Side-chain requirements of a nanobody against an IS110-family transposase domain

The starting design was a 116-residue nanobody (VHH) directed at a bacterial transposase IS116/IS110/IS902 C-terminal domain-containing protein, of which the sequence shown may be a single domain. All structures and verdicts on binding here are computational predictions, untested by experiment. Residues are numbered sequentially along each chain, not by an antibody scheme.

Target sequence: MHLIPQSKLAQNIQSITGFGIICATELAAEIGTISRFASEPALARYIGMAPLDNSSGVYSGTKAGKQINRRAKAAMMTAVARHYYHTPQSKEYYLKKRAEGKKHNQAVRSLGRHITRVIWSLVKHDKFYVERVNLKESA

Starting nanobody: QVQLVESGGGLVRTGGSLRLSCAASGSIFGFFHMKWYRQAPGLQREWIATIYFNGRTEYASSVEGRFTGSRENEETVYLYLNNLEPEDTAVYYCEVLVLETDETYWGQGTQVTVSS

Predicted complex (target, then binder):
Amino acid sequence: MHLIPQSKLAQNIQSITGFGIICATELAAEIGTISRFASEPALARYIGMAPLDNSSGVYSGTKAGKQINRRAKAAMMTAVARHYYHTPQSKEYYLKKRAEGKKHNQAVRSLGRHITRVIWSLVKHDKFYVERVNLKESA
Amino acid sequence: QVQLVESGGGLVRTGGSLRLSCAASGSIFGFFHMKWYRQAPGLQREWIATIYFNGRTEYASSVEGRFTGSRENEETVYLYLNNLEPEDTAVYYCEVLVLETDETYWGQGTQVTVSS
Repeated sequence: MHLIPQSKLAQNIQSITGFGIICATELAAEIGTISRFASEPALARYIGMAPLDNSSGVYSGTKAGKQINRRAKAAMMTAVARHYYHTPQSKEYYLKKRAEGKKHNQAVRSLGRHITRVIWSLVKHDKFYVERVNLKESA
Repeated sequence: QVQLVESGGGLVRTGGSLRLSCAASGSIFGFFHMKWYRQAPGLQREWIATIYFNGRTEYASSVEGRFTGSRENEETVYLYLNNLEPEDTAVYYCEVLVLETDETYWGQGTQVTVSS
């Protein structure tokens, strides 16, 4: 891994507590770039963080938009479980879901759905901020 | 949904120090960036600092070395203003970017006045 430069996507994912270099690199490799997804919900579906009981077959998309990437899902589940253990507000959310009767994996996946939105936003704003700073210095 | 509470402004003499705070509530996971801006009378609003959700910071060259941002917890960010000069007189605003919703919120501002 030290011989391959870490992508900006992996760097943004790794900035989240609980998302170490191994999980962040695996997720970045399986996702590629978030621009290939039409929307944040499409990314969430691809990485297995969307509810499984959505109306299947109603909205036929590309092959990537229809199937779950099982490696990405495994990496997300691992990282999200580490994340909530070290993050008080996320731990509170997890415990709330368990108190509501959700099983461990259901609670972790539910939290992972929210973290997918964070990943989407981190990549979007990191690129925008870097471009703004570069323009300011070149003027 | 998200509510901002700013505090810490006031009147100080040249060379003095202040601590500004910005607290964002209603964020369920503490995933927000907090930015500080200031606006002196008759001038455009100027970005001065960003405190990222993970505690990393960036500063405008005009304040680097004098101002320090830190994240107290998942809801609160401080901005320490040191070695204040009259040119630092402005209304200081916090802006919160909530990462989960991609929404931004502004505080109402806190006045910092530096007397000679």

The nanobody sat on a largely helical surface. In CDR1, Phe29 lay against target Ser90, Tyr93, Leu111 and His114, and Phe31 against target Ile16, His83, Ile115 and Val118. The backbone of Gly30 and framework Glu75 hydrogen-bonded to target Gln89, which framework Glu74 also touched. In CDR2, Phe53 covered target Ser15, Ile16 and Leu122, while Glu58 hydrogen-bonded to target Tyr129. CDR3 followed the target helix from His114 to His125, contributing Leu97 and Leu99 as well as salt bridges from Glu100 to target Arg117 and from Asp102 to target Lys124.

1. The CDR2 mutation F53V left predicted binding essentially unchanged. Phenylalanine had touched target Ser15, Ile16 and Leu122, whereas the smaller valine reached only Leu122, and binder Glu74 also left target Gln89. The ring's extra reach apparently contributed little. The starting sequence remained the best design so far.

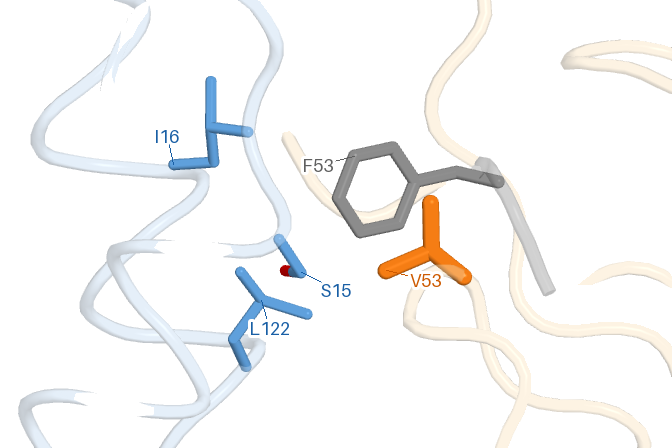
F53V near target Ser15, Ile16 and Leu122, with the old side chain in gray, the new one in orange and target residues in blue. In every panel, a dashed line is a polar contact in that particular model; the discussion ignores those that don't recur across predictions.

2. With K35E, in CDR1, the design ranked far lower and had no reliable bound arrangement. Lys35 had only grazed target Tyr129, so its contacts do not explain the loss. Reversing the charge may have disturbed local electrostatics or the nanobody's own loops. Lysine was retained.

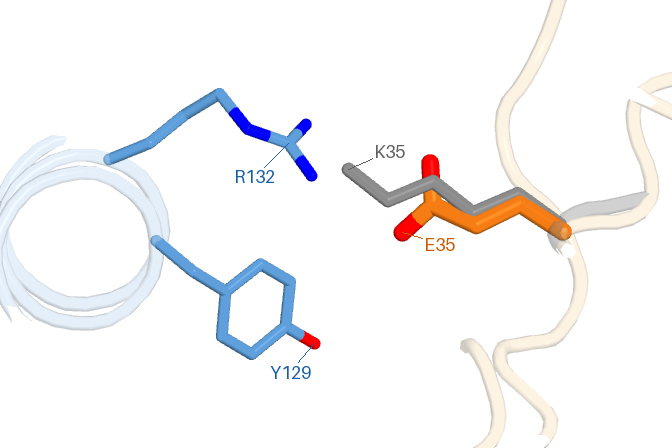
K35E, with the variant laid onto the earlier design's pose, near target Tyr129 and Arg132.

3. L99H, in CDR3, sharply reduced predicted binding. Leu99 had rested against target Val118, Ser121 and Leu122, with a backbone hydrogen bond to Ser121, but the histidine variant could not be placed with confidence. A flat, polar ring was probably a poor match for this largely aliphatic patch, and the mutation was discarded.

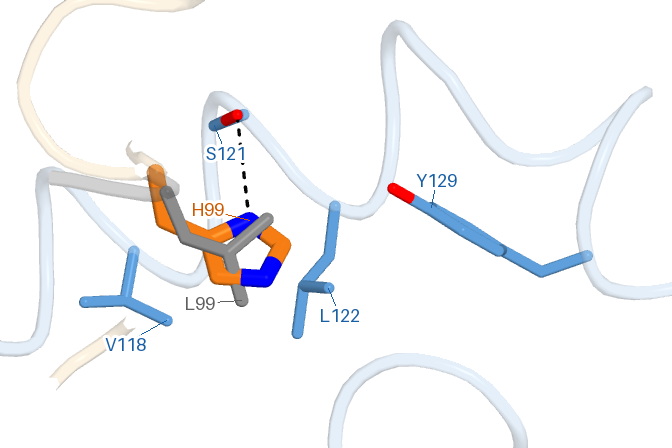
L99H beside target Val118, Ser121, Leu122 and Tyr129.

4. F53H improved predicted binding and became the best design so far. Histidine gave up the phenylalanine's contact with target Ile16 but stayed against Leu122 and formed hydrogen bonds with Ser15, including its backbone. A ring bearing polar nitrogens plausibly suited this boundary between polar and hydrophobic surface.

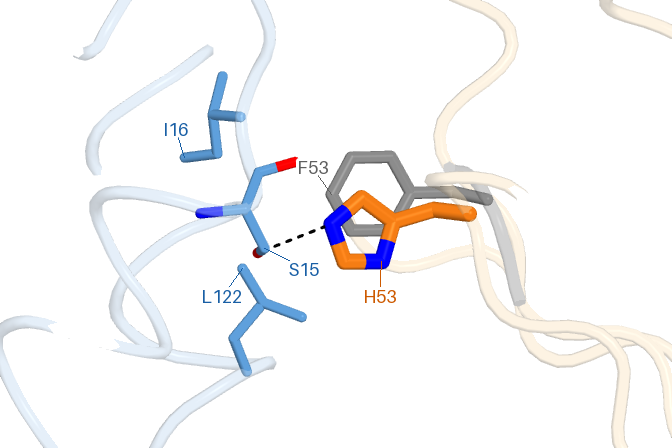
F53H with target Ser15, Ile16 and Leu122.

5. Adding I28H in CDR1 raised the ranking, and the mutation was carried forward. Isoleucine had hardly met target Gln89, whereas histidine hydrogen-bonded to it through both backbone and side chain. The backbones of binder Gly26 and Phe29 also bonded to Gln89, and Phe29 packed against it. The Gly30 bond and the packing of binder Leu99 on target Ser121 were lost. The gain may therefore reflect a resettling of the loop around the glutamine.

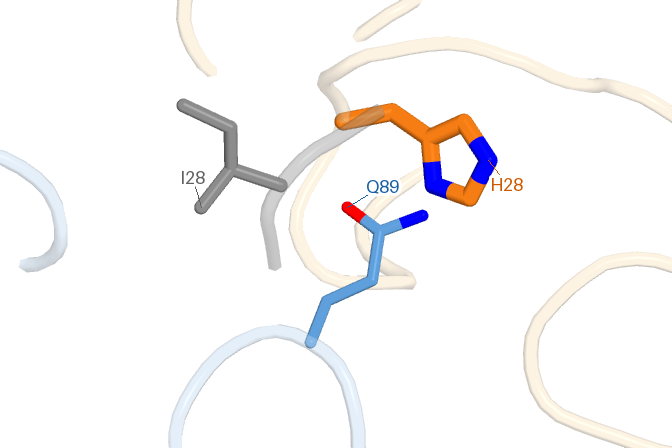
I28H near target Gln89, with the old binder laid onto the new pose.

6. The CDR1 mutation F31Y ranked far below the best design so far. Of the phenylalanine's target partners, Ile16, His83, Ile115 and Val118, tyrosine kept only Ile16, while bonding to the backbone of target Thr17. Binder Leu99 regained target Ser121, but His28 and Phe29 lost their hydrogen bonds to target Gln89. The added hydroxyl seems to have drawn the ring out of its hydrophobic seat, and Phe31 was kept.

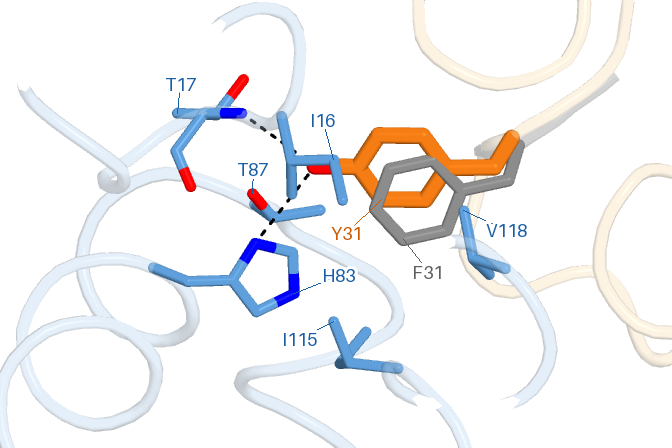
F31Y among target Ile16, Thr17, His83, Thr87, Ile115 and Val118.

7. Predicted binding fell with the CDR2 reversion H53F. Phenylalanine lay against target Ser15 and Leu122 but could not reproduce the histidine's hydrogen bonds to Ser15. This supported the inference that polar bonding gave His53 its advantage, and histidine stayed.

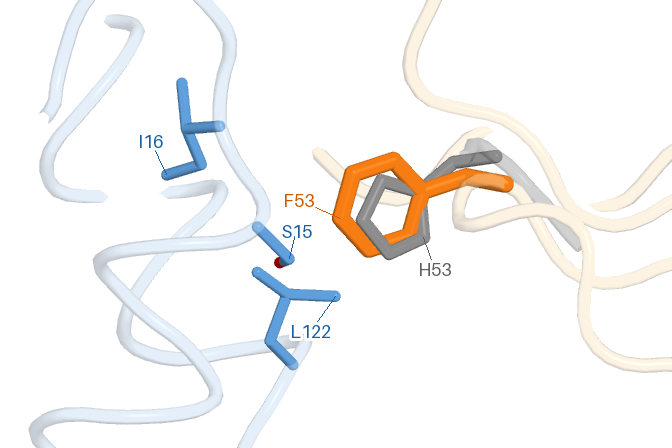
H53F beside target Ser15, Ile16 and Leu122.

8. S27P and F29W in CDR1, combined with L97F in CDR3, ranked much lower and yielded no dependable pose. Ser27 had merely brushed target Gln89, Phe29 had engaged target Gln89, Ser90, Tyr93, Leu111 and His114, and Leu97 had rested on target His125. Proline could have constrained the loop, or either larger aromatic could have crowded its site. No single cause could be assigned, and all three were dropped.

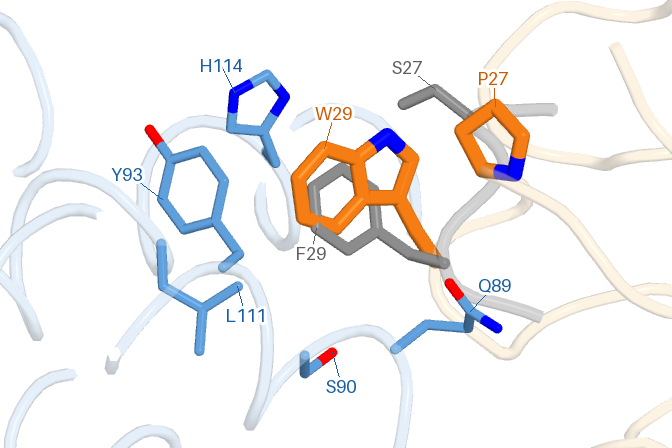
F29W and S27P near target Gln89, Ser90, Tyr93, Leu111 and His114.

9. H53T, in CDR2, caused a large fall in predicted binding and was not kept. Threonine held neither the histidine's bonds to target Ser15 nor its contact with Leu122. The pose shifted, and binder Phe29 lost target Gln89 and Ser90. Since the similarly sized valine had been tolerated in the starting design, shortness alone seems an unlikely cause; threonine may have been too polar to hold Leu122 and too short to bond to Ser15.

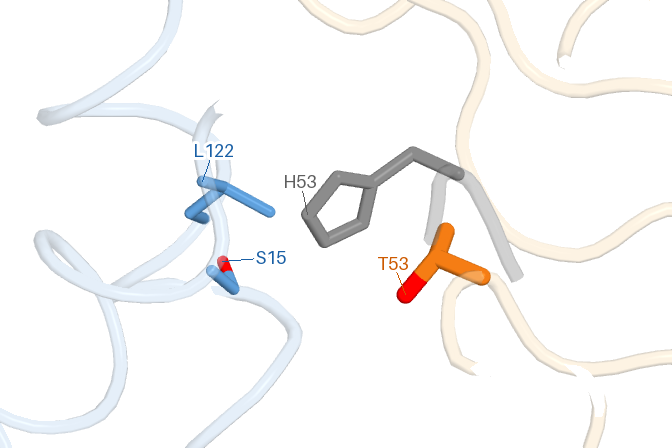
H53T near target Ser15 and Leu122.

10. The design carrying L99F in CDR3 ranked far lower. Leucine had packed against target Val118 and Leu122 and bonded through its backbone to Ser121, while the phenylalanine variant had no trustworthy placement. Hydrophobicity was evidently not enough, and, as with histidine, the ring may have been the wrong shape. Leu99 remained.

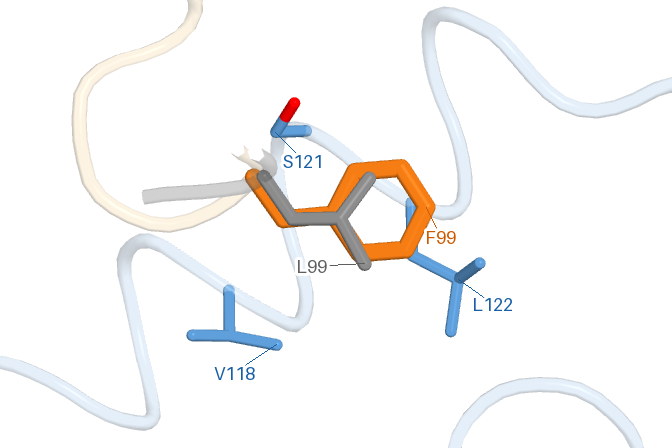
L99F against target Val118, Ser121 and Leu122.

11. G26Y, in CDR1, reduced predicted binding and was set aside. Tyrosine packed against target Gln89 in place of the glycine's backbone hydrogen bond, while binder His28 lost its bonds to Gln89 and Phe29 its packing there. New contacts from binder His53 to target Ile16 and from binder Leu99 to target Ser121 did not compensate. Glycine's flexibility may have helped the loop present its backbone.

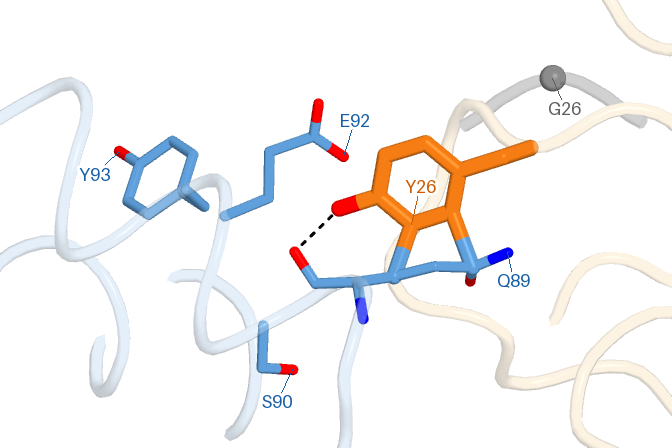
G26Y near target Gln89, Ser90, Glu92 and Tyr93.

12. Together, H28T and M34T in CDR1 and E100D in CDR3 ranked higher, giving a new best design so far. Thr28 kept only the backbone bond to target Gln89, and position 34 had no stable target contact before or after. The shorter Asp100 no longer packed along target Arg117 but preserved the salt bridge to it, as well as the hydrogen bond and packing with target His114. Binder Leu99 regained target Ser121, whereas the Gly26 bond and Phe29 packing to target Gln89 disappeared, as did the Asp102 bond to Ser121. These contacts offer no clear explanation for the gain, which belongs to the three mutations jointly.

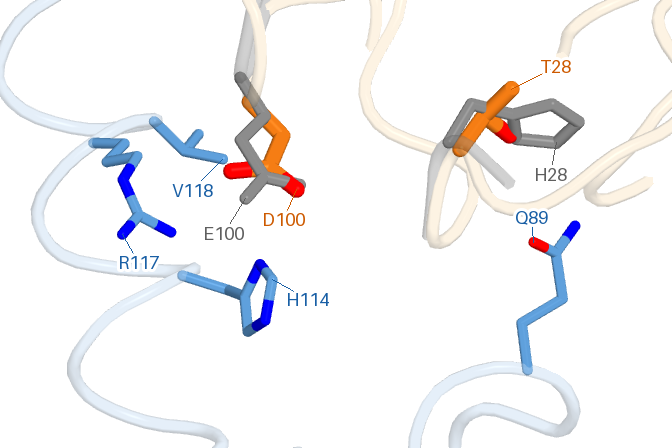
E100D and H28T with target Gln89, His114, Arg117 and Val118.

13. Predicted binding was reduced by L97R in CDR3. Arginine rested on target His125 just as leucine had, although binder Thr28 lost its backbone bond to target Gln89. The local contacts do not account for the result, though a positive charge close to target Lys124 may have been unfavorable. Leucine was retained.

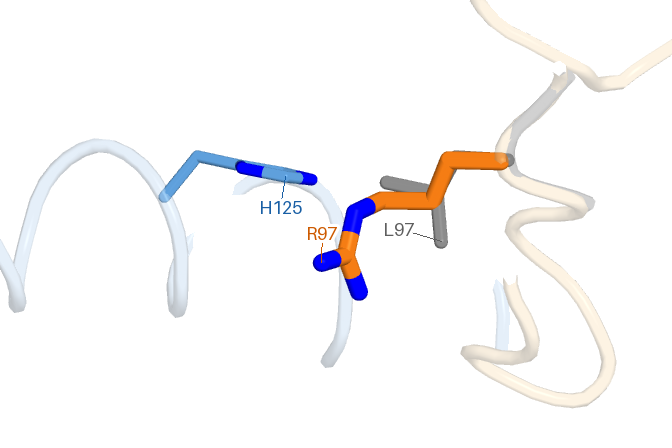
L97R beside target His125.

14. G30Y, in CDR1, also ranked lower and was discarded. Glycine had scarcely touched target Gln89, and tyrosine packed against it, but binder Thr28 and Phe29 lost their backbone bonds to Gln89 and Phe29 left target Ser90. As at position 26, a bulky ring appeared to displace more useful interactions than it supplied.

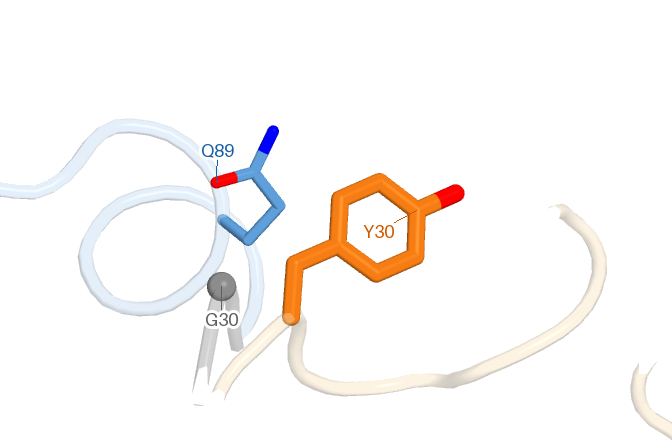
G30Y next to target Gln89.

15. The CDR3 mutation L99I greatly reduced predicted binding. Isoleucine kept the leucine's contacts with target Val118 and Leu122 and the backbone bond to Ser121, but no longer packed on Ser121. Neighboring binder Asp100 now lay against target Arg117 without forming a salt bridge. Branching nearer the backbone may have altered the loop's fit. Together with the histidine and phenylalanine results, this suggested a need for the particular shape of leucine, which was kept.

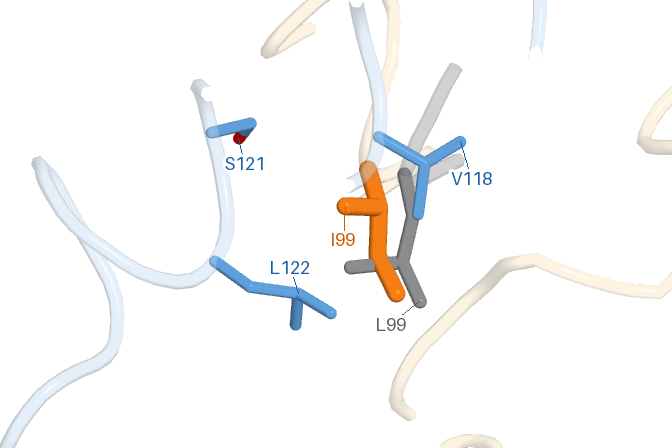
L99I against target Val118, Ser121 and Leu122.

16. The CDR1 combination S27V, T28D and F29Y ranked far lower and was not adopted. Val27, like serine, only grazed target Gln89, and Asp28 lost the threonine's backbone bond to it. Tyr29 kept most of the phenylalanine's contacts and added packing on Gln89, but lost target Leu111. In CDR3, Asp102 gained packing on target His125, while Leu99 lost its backbone bond to target Ser121. A hydroxyl may be unwelcome near Leu111, although the mutations were not tested separately.

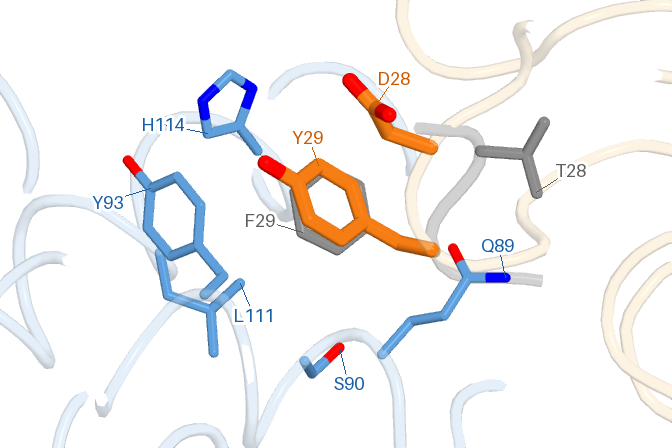
F29Y and T28D near target Gln89, Ser90, Tyr93, Leu111 and His114.

17. F31K, in CDR1, led to a steep drop in predicted binding, with no convincing bound pose. Phe31 had been seated against target Ile16, His83 and Val118, where a charged lysine would probably be costly to bury. This agreed with the tyrosine result in pointing to a nonpolar site, and the mutation was rejected.

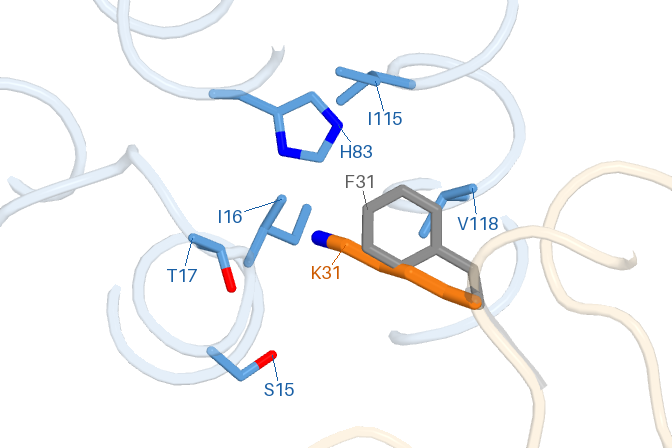
F31K, with the variant laid onto the earlier design's pose, among target Ser15, Ile16, Thr17, His83, Ile115 and Val118.

The best design overall was that of step 12, which differed from the start by I28T, M34T, F53H and E100D. It ranked far higher than the starting nanobody, and its interface was predicted with confidence. Alongside the contacts already described, binder Asn54 lay against target Ser15, and framework Glu74 packed on target Thr87, Pro88 and Gln89 while bonding to the Gln89 backbone.

Final nanobody: QVQLVESGGGLVRTGGSLRLSCAASGSTFGFFHTKWYRQAPGLQREWIATIYHNGRTEYASSVEGRFTGSRENEETVYLYLNNLEPEDTAVYYCEVLVLDTDETYWGQGTQVTVSS

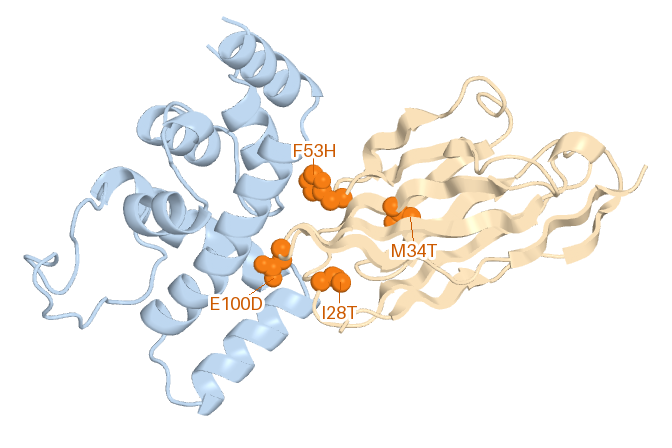
The whole final complex, with the target in pale blue, the binder in pale orange and side chains differing from the start as orange spheres.

For this target, the predictions favor a closely fitted hydrophobic center. Binder position 31 was best served by phenylalanine against target Ile16, His83 and Val118, and position 99 by leucine against target Val118, Ser121 and Leu122. Even the conservative changes to tyrosine and isoleucine, respectively, were heavily penalized. Phe29, lying on target Ser90, Tyr93, Leu111 and His114, also appears worth preserving, although its replacements were tried only alongside other mutations.

Around this center, the predictions favor well-placed polar groups. These were histidine at binder position 53, bonding to target Ser15 while touching Leu122, and a CDR1 backbone able to bond to target Gln89, with histidine or threonine at position 28. The leading designs also kept acidic residues at binder positions 100 and 102, facing target Arg117 and Lys124, and leucine at 97 against target His125. The results argue against polar or charged groups at binder position 31, rings or beta-branching at 99, tyrosine in place of Gly26 or Gly30, threonine at 53, arginine at 97 and charge reversal at Lys35.